User: The target is a Roadblock/LAMTOR2 domain-containing protein from Actinomycetes.

Target sequence: MVQDEIARELAGLRERVTGVTGSVVAASDGLVVASDSPGGRAQALAALAAAGLGLAHRTSHEAALGPLREVETRCQGGHMVVYAVGAEALMAVLGDEGLDGATLRRESRGTVERIGRLLQVTGAL

Starting binder sequence: SKEEEEYLILRIRILNLIDMMEYFLETHEASLESAEVAAKRLKQKKKEVEEMDKRNGSPEVELLKEFVKKAQKLLEEFKVQAKEVEKERKKRNN

Structure prediction before any mutation:
């Protein structure tokens, strides 16, 4: 099942990046496709991540900054980083205060690409 | 409560779908593929609103019905643009 393959990609990302505590892949409307260690609030977080990503796309367009790369919410207790996955999906990564942002930026690119291919090939959206 | 959370999540998802369609229309990026996805997601949301209404009709649920109606109108515009965008893509490839 493609959801299982995506969940494995997410688990791999958590293993490779210090401080990642969970993650979710969702459609652009916030419907959850797959998750890793989401902590029971994945649906609400995915819906909110999708809303924030939509605003960020509009901001990038309005300011003529080019294609959006990521949206980061930085908090005292941790961070959430949201990546677009193709035109129709997103990956939201949760991290604690020790999140290794540099490693996340490096590792997330391959993860986003592989998940995007999985979603495109299977039509899982 | 669990019911309040369900309502809020559904409301956000409907509004996200509306926002996505509006943005794609504004940027001329609607496609046949994204129109199919939008239609599928809207059908799911309409069904969820109808079931919520059957369990407990309320002014809050009536608001969701209004958002679904707006999304349905946008979807028709979205499909029209998707056909135009596909037509232009084919011209460039020929």
């Amino acid at each position: 099942m493609v959801q299982d393959e995506i969940a494995r990609e997410l688990a791999g990302l958590r293993e490779r990046v210090t401080g990642v505590t969970g993650s979710v892949v969702a459609a652009s409307d916030g419907l959850v496709v797959a998750s890793d260690s989401p902590g029971g609030r994945a649906q609400a977080l995915a819906a909110l991540a999708a809303a924030g990503l939509g605003l960020a796309h509009r901001t990038s367009h309005e300011a003529a900054l080019g294609p959006l790369r990521e949206v980061e919410t930085r908090c005292q207790g941790g961070h959430m980083v949201v990546y677009a996955v193709g035109a129709e999906a997103l990956m939201a990564v949760l991290g604690d205060e020790g999140l290794d942002g540099a490693t996340l930026r490096r590792e997330s690119r391959g993860t986003v690409e592989r998940i995007g291919r999985l979603l495109q090939v299977t039509g899982a959206l | 409560s669990k019911e309040e959370e369900e309502y809020l999540i559904l409301r956000i998802r409907i509004l996200n779908l509306i926002d996505m369609m509006e943005y794609f229309l504004e940027t001329h990026e609607a496609s046949l593929e994204s129109a199919e996805v939008a239609a599928k997601r809207l059908k799911q949301k309409k069904k969820e609103v109808e079931e919520m209404d059957k369990r407990n009709g309320s002014p809050e649920v009536e608001l969701l019905k209004e958002f679904v109606k707006k999304a349905q109108k946008l979807l028709e515009e979205f499909k029209v643009q998707a056909k135009e965008v596909e037509k232009e893509r084919k011209k460039r490839n020929n």

Reply: All structures and outcomes here are computed predictions, so real binding may differ.

User: What does p.Glu26Lys do to the binder?

Reply: It reduces predicted binding. Glu26, on the binder's first helix, forms a salt bridge with target Arg58, while the lysine variant cannot be placed reliably. Reversing the charge probably turns attraction into repulsion. The starting design remains the incumbent.

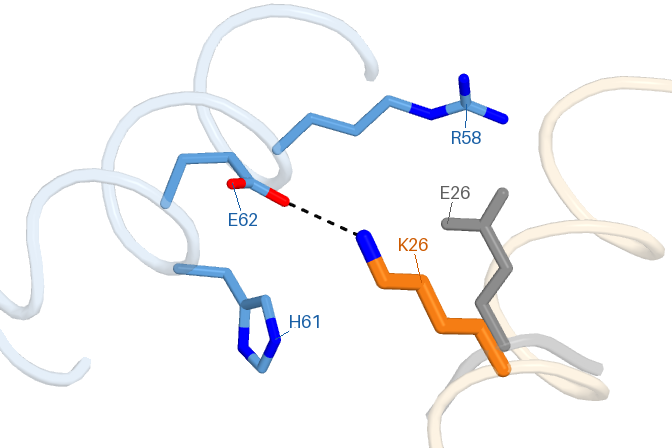
Mutation p.Glu26Lys near target Arg58, His61 and Glu62, with the old side chain gray, the new one orange and target residues blue. These views use one predicted model apiece and draw its polar contacts as dashes; some don't hold up in repeat predictions, and the text doesn't count them.

User: What about p.Ile12Ala with p.Arg13Gln?

Reply: Predicted binding is reduced. In the incumbent, these first-helix residues rest against target Ala47 and Leu31, respectively. The variant's binding mode is uncertain. Shorter side chains may lose that packing, but the pair does not separate their effects.

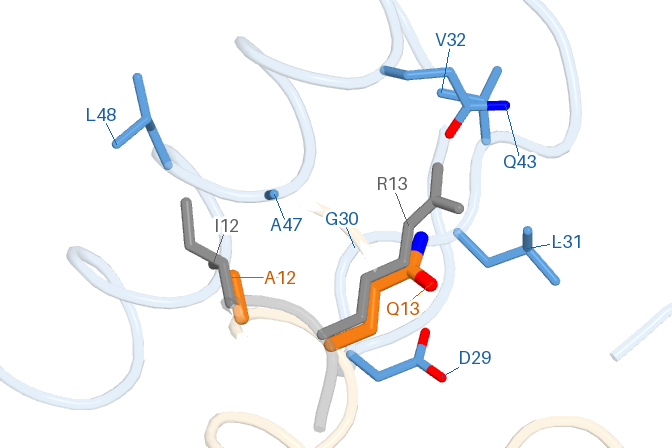
Mutations p.Ile12Ala and p.Arg13Gln near target Leu31, Gln43 and Ala47.

User: And p.Arg41Asn, on the second helix?

Reply: Predicted binding is greatly reduced. Binder Arg41 lies against target Leu31 and Leu125, and no dependable complex emerges with asparagine. A short polar side chain probably cannot cover those leucines as arginine's long stem does.

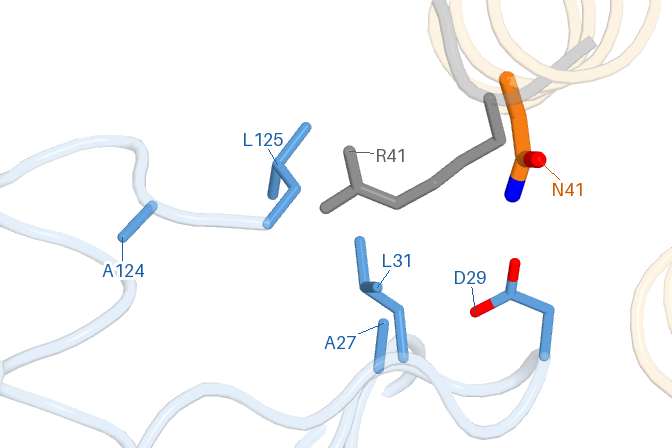
Mutation p.Arg41Asn near target Asp29, Leu31 and Leu125.

User: How do p.Val37Ala and p.Lys45Arg fare together?

Reply: They sharply reduce predicted binding. On the binder's second helix, Val37 grazes target Glu88 and Lys45 forms a salt bridge with target Asp29. Arginine keeps the charge but changes the shape, while alanine removes nonpolar bulk. With the variant's placement uncertain, neither can be singled out.

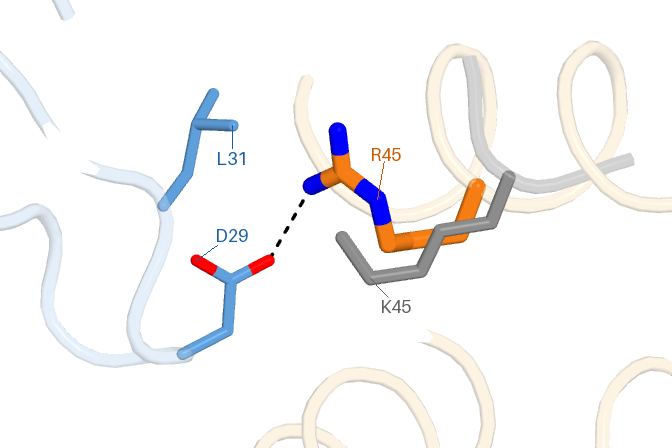
Mutation p.Lys45Arg near target Asp29 and Leu31.

User: What happens with p.Asp19Leu and p.Phe24Tyr?

Reply: Predicted binding is much reduced. On the first helix, binder Asp19 holds target Arg58 through a salt bridge and a backbone hydrogen bond, while Phe24 brushes target Ala87 and Glu88. The variant has no reliable fit. Leucine cannot keep the salt bridge, a plausible cause, though the tyrosine may also contribute.

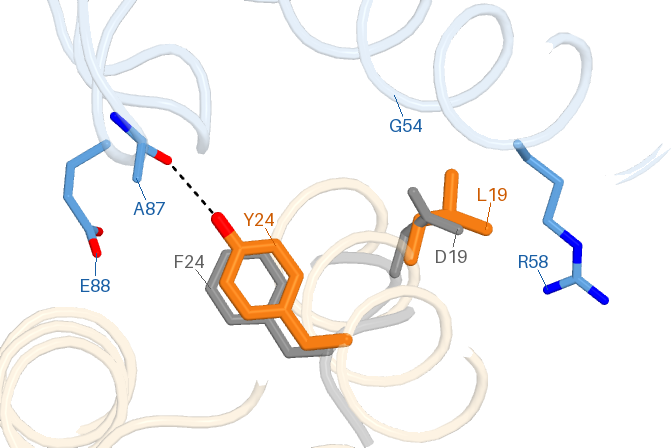
Mutations p.Asp19Leu and p.Phe24Tyr near target Arg58, Ala87 and Glu88.

User: What about p.Arg41His?

Reply: Predicted binding is improved, and this variant becomes the incumbent. Where arginine lies against target Leu31 and Leu125, histidine keeps the Leu125 contact and hydrogen-bonds to target Asp29. Binder Ser34 also gains a backbone hydrogen bond to target Glu88. The ring seems to suit this mixed site by offering both a flat face and a polar edge.

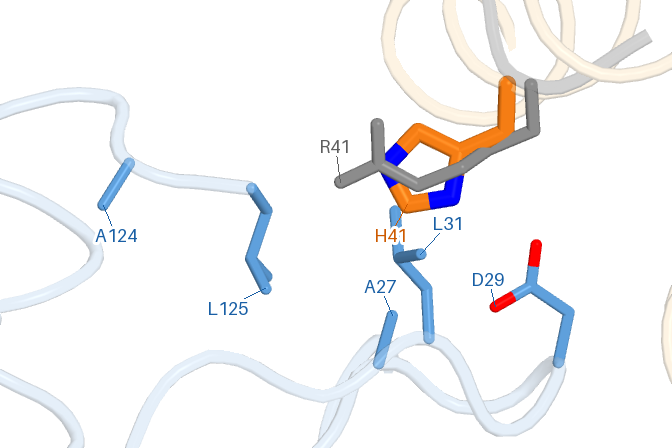
Mutation p.Arg41His near target Asp29, Leu31 and Leu125.

User: And p.Asn16Tyr with p.Tyr23Trp?

Reply: The pair greatly reduces predicted binding. On the first helix, binder Asn16 hydrogen-bonds to the target backbone at Asp29 and Ala47, and Tyr23 leans on target His57, Arg58 and His61. The variant cannot be positioned with confidence. Either larger ring could crowd the interface, and tyrosine lacks the amide that bridges the backbone.

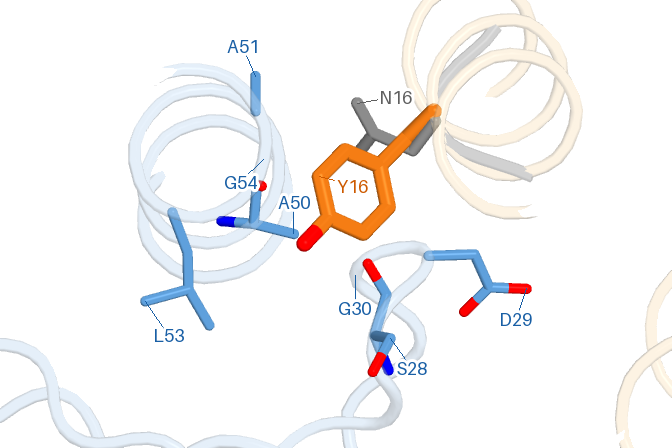
Mutation p.Asn16Tyr, laid onto the earlier design's pose, near target Asp29, Ala50 and Ala51.

User: What does p.Ile12Phe do?

Reply: It leaves predicted binding essentially unchanged. Isoleucine contacts target Ala47, whereas phenylalanine reaches Leu48 and Ala51 on the same target helix. One nonpolar contact apparently substitutes for another, and the incumbent stays.

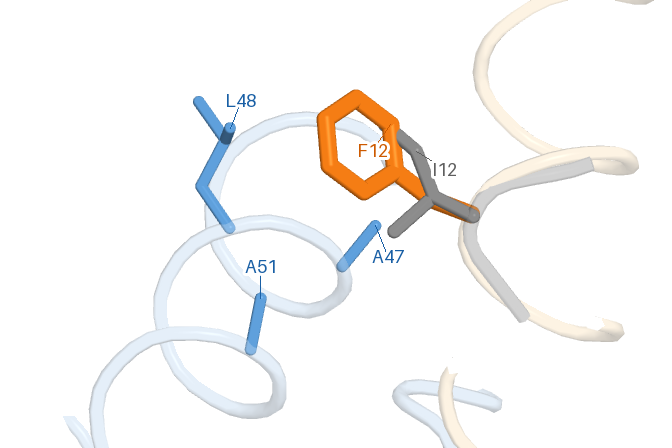
Mutation p.Ile12Phe near target Ala47, Leu48 and Ala51.

User: How about p.Arg13Ala?

Reply: Predicted binding is strongly reduced. Binder Arg13 lies along target Leu31, and with alanine the arrangement of the complex becomes doubtful. A methyl group is probably too short to reach that target loop.

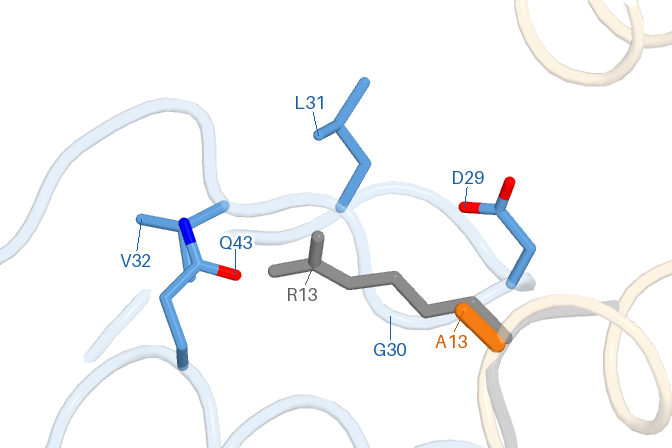
Mutation p.Arg13Ala near target Gly30, Leu31 and Gln43.

User: And p.Ile12Val with p.Lys45Ile?

Reply: Predicted binding is about the same, so neither mutation is kept. Valine preserves the contact with target Ala47. Binder Ile45 loses lysine's salt bridge and only skims target Asp29, but binder Arg13 now pairs with that aspartate, which may compensate.

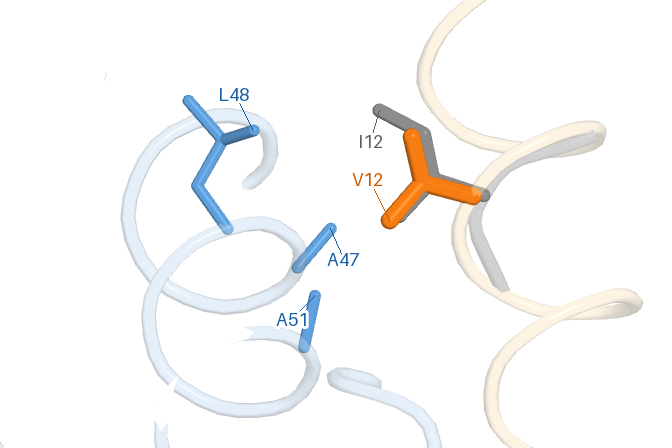
Mutation p.Ile12Val near target Ala47, Leu48 and Ala51.

User: What happens with p.Val37Tyr?

Reply: There is a large reduction in predicted binding. Binder Val37 makes only light contact with target Glu88 and Leu125, and the tyrosine variant yields no trustworthy complex. Such faint contacts explain little, though there may be no room for a large ring.

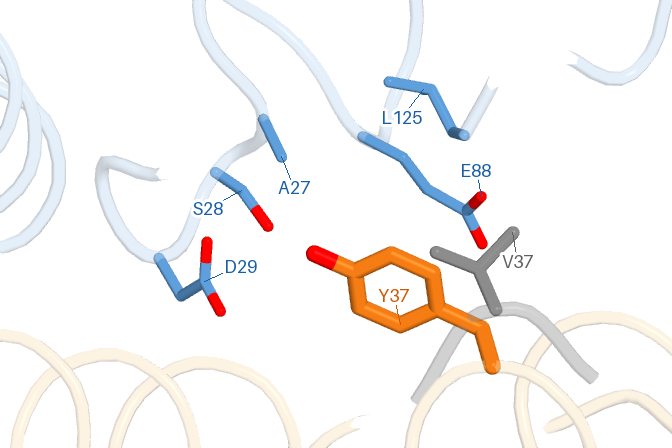
Mutation p.Val37Tyr near target Ser28, Glu88 and Leu125.

User: What about p.His41Ser?

Reply: Predicted binding is greatly reduced. Binder His41 hydrogen-bonds to target Asp29 and sits against Leu125, while the serine variant has no clear placement. Like asparagine, serine can form hydrogen bonds, so polarity alone seems insufficient here without the reach and surface of histidine or arginine.

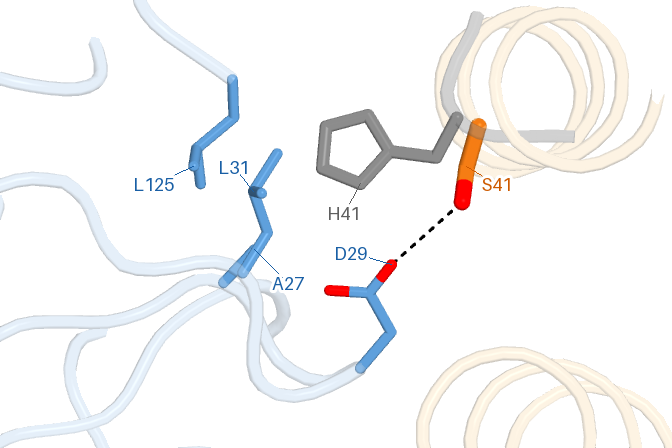
Mutation p.His41Ser near target Asp29, Leu31 and Leu125.

User: How does p.Asn16Lys fare?

Reply: It sharply reduces predicted binding. Binder Asn16 bridges the target backbone at Asp29 and Ala47 while nestling against Ala50 and Ala51. With lysine, the binding mode is unresolved. A long, charged side chain probably cannot reproduce the compact amide's hydrogen bonds in that space.

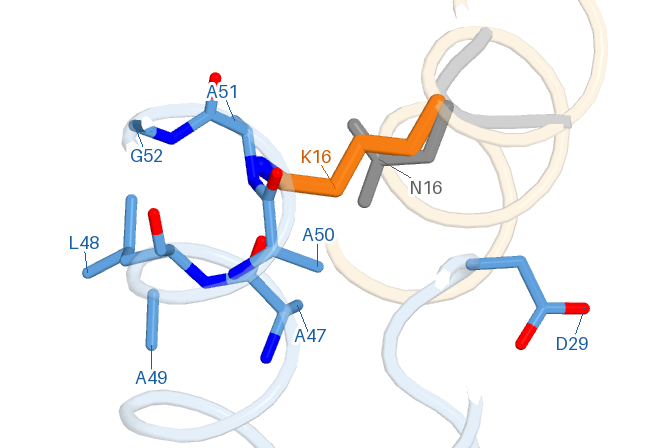
Mutation p.Asn16Lys, laid onto the earlier design's pose, near target Asp29, Ala47 and Ala51.

User: And p.Lys45Tyr?

Reply: Predicted binding is greatly improved, and Tyr45 joins His41 in the incumbent. Tyrosine stays against target Asp29 but replaces lysine's salt bridge with a hydrogen bond. Binder Arg13 also gains a hydrogen bond to target Gln43. The rigid ring may present a donor to Asp29 more steadily than flexible lysine does.

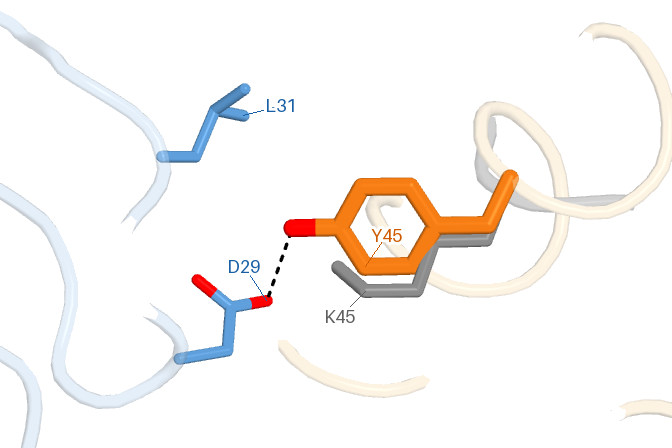
Mutation p.Lys45Tyr near target Asp29 and Leu31.

User: What does p.Glu5Arg do?

Reply: It strongly reduces predicted binding. Glu5, early in the binder's first helix, only grazes target Ala44, but arginine there comes close to the target's own Arg41. Repulsion between the positive charges is the likely cost.

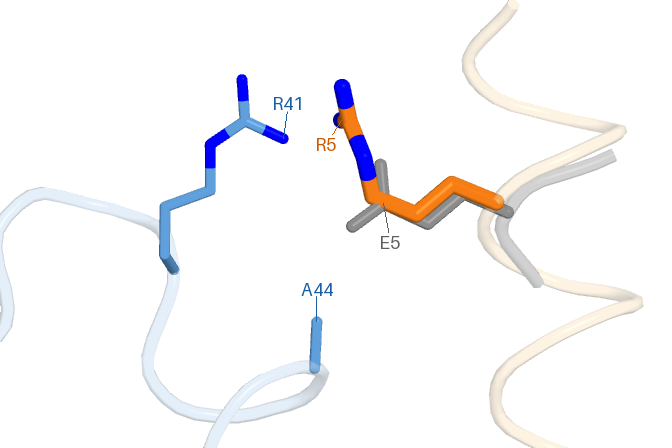
Mutation p.Glu5Arg near target Arg41 and Ala44.

User: How about p.Ile12Thr with p.Met20Asn?

Reply: Predicted binding is improved, and both mutations enter the incumbent. Threonine keeps isoleucine's contact with target Ala47. Further along the first helix, Met20 has no steady target contact, whereas Asn20 hydrogen-bonds to both the backbone and side chain of target Ser28.

Elsewhere, binder Arg13 settles against target Gly30, binder Asp19 regains its backbone hydrogen bond to target Arg58, and binder Phe24 loses its packing with target Ala87. The Ser28 bonds plausibly explain the gain, but neither mutation is tested alone.

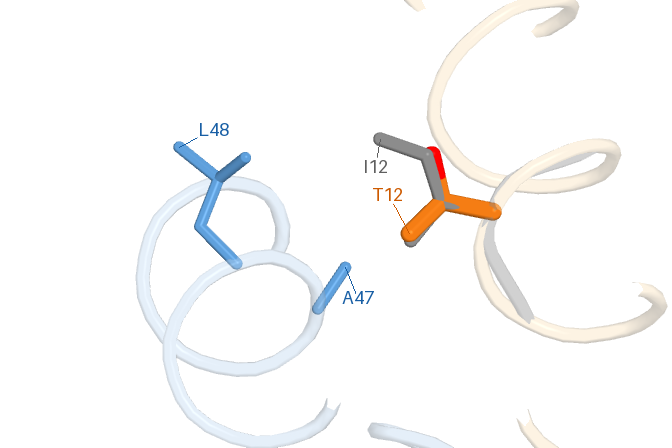
Mutation p.Ile12Thr near target Ala47 and Leu48.

User: And p.Tyr23Phe with p.Glu33Tyr?

Reply: Predicted binding is reduced, so the incumbent stays. Phenylalanine retains tyrosine's contacts with target His57, Arg58 and His61. On the second helix, Glu33 only brushes target Glu88, while Tyr33 touches and hydrogen-bonds to target Asp29 and forms a backbone-to-backbone bond with target Ala87. Binder Glu29 also gains a hydrogen bond to target His61. These contacts do not explain the reduction.

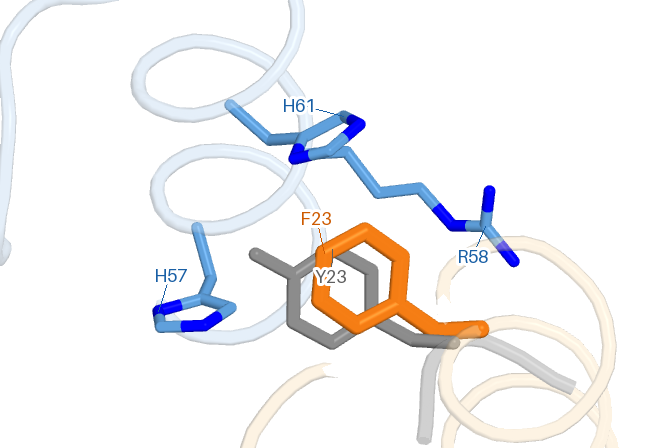
Mutation p.Tyr23Phe near target His57, Arg58 and His61.

User: Which design is best overall?

Reply: The one carrying p.Ile12Thr, p.Met20Asn, p.Arg41His and p.Lys45Tyr. Its predicted binding is greatly improved over the start, and its interface is modelled with confidence.

Final binder sequence: SKEEEEYLILRTRILNLIDNMEYFLETHEASLESAEVAAKHLKQYKKEVEEMDKRNGSPEVELLKEFVKKAQKLLEEFKVQAKEVEKERKKRNN

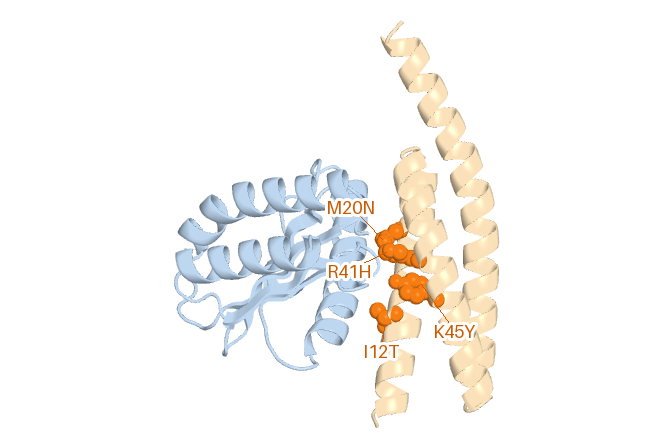
The whole final complex, with the target pale blue, the binder pale orange and side chains that differ from the start as orange spheres.

User: What does this target want from a binder?

Reply: The predictions favor well-placed hydrogen bonds to the target loop from Ser28 to Leu31. The binder's His41 and Tyr45 offer polar rings to target Asp29, its compact Asn16 links that loop to the neighboring helix, and its long Arg13 covers target Gly30 and Leu31. Binder Asn20 engages target Ser28, though its benefit is seen only alongside Thr12.

Along the target helix, they favor acidic binder residues at 19 and 26 facing Arg58, and the best design keeps Tyr23 against target His57, Arg58 and His61. Binder position 12 is more forgiving, accepting isoleucine or phenylalanine and, in paired mutations, valine or threonine.

In the binder, the predictions disfavor positive charge at 5 or 26, lysine at 16, short side chains at 13 or 41, and a bulky ring at 37.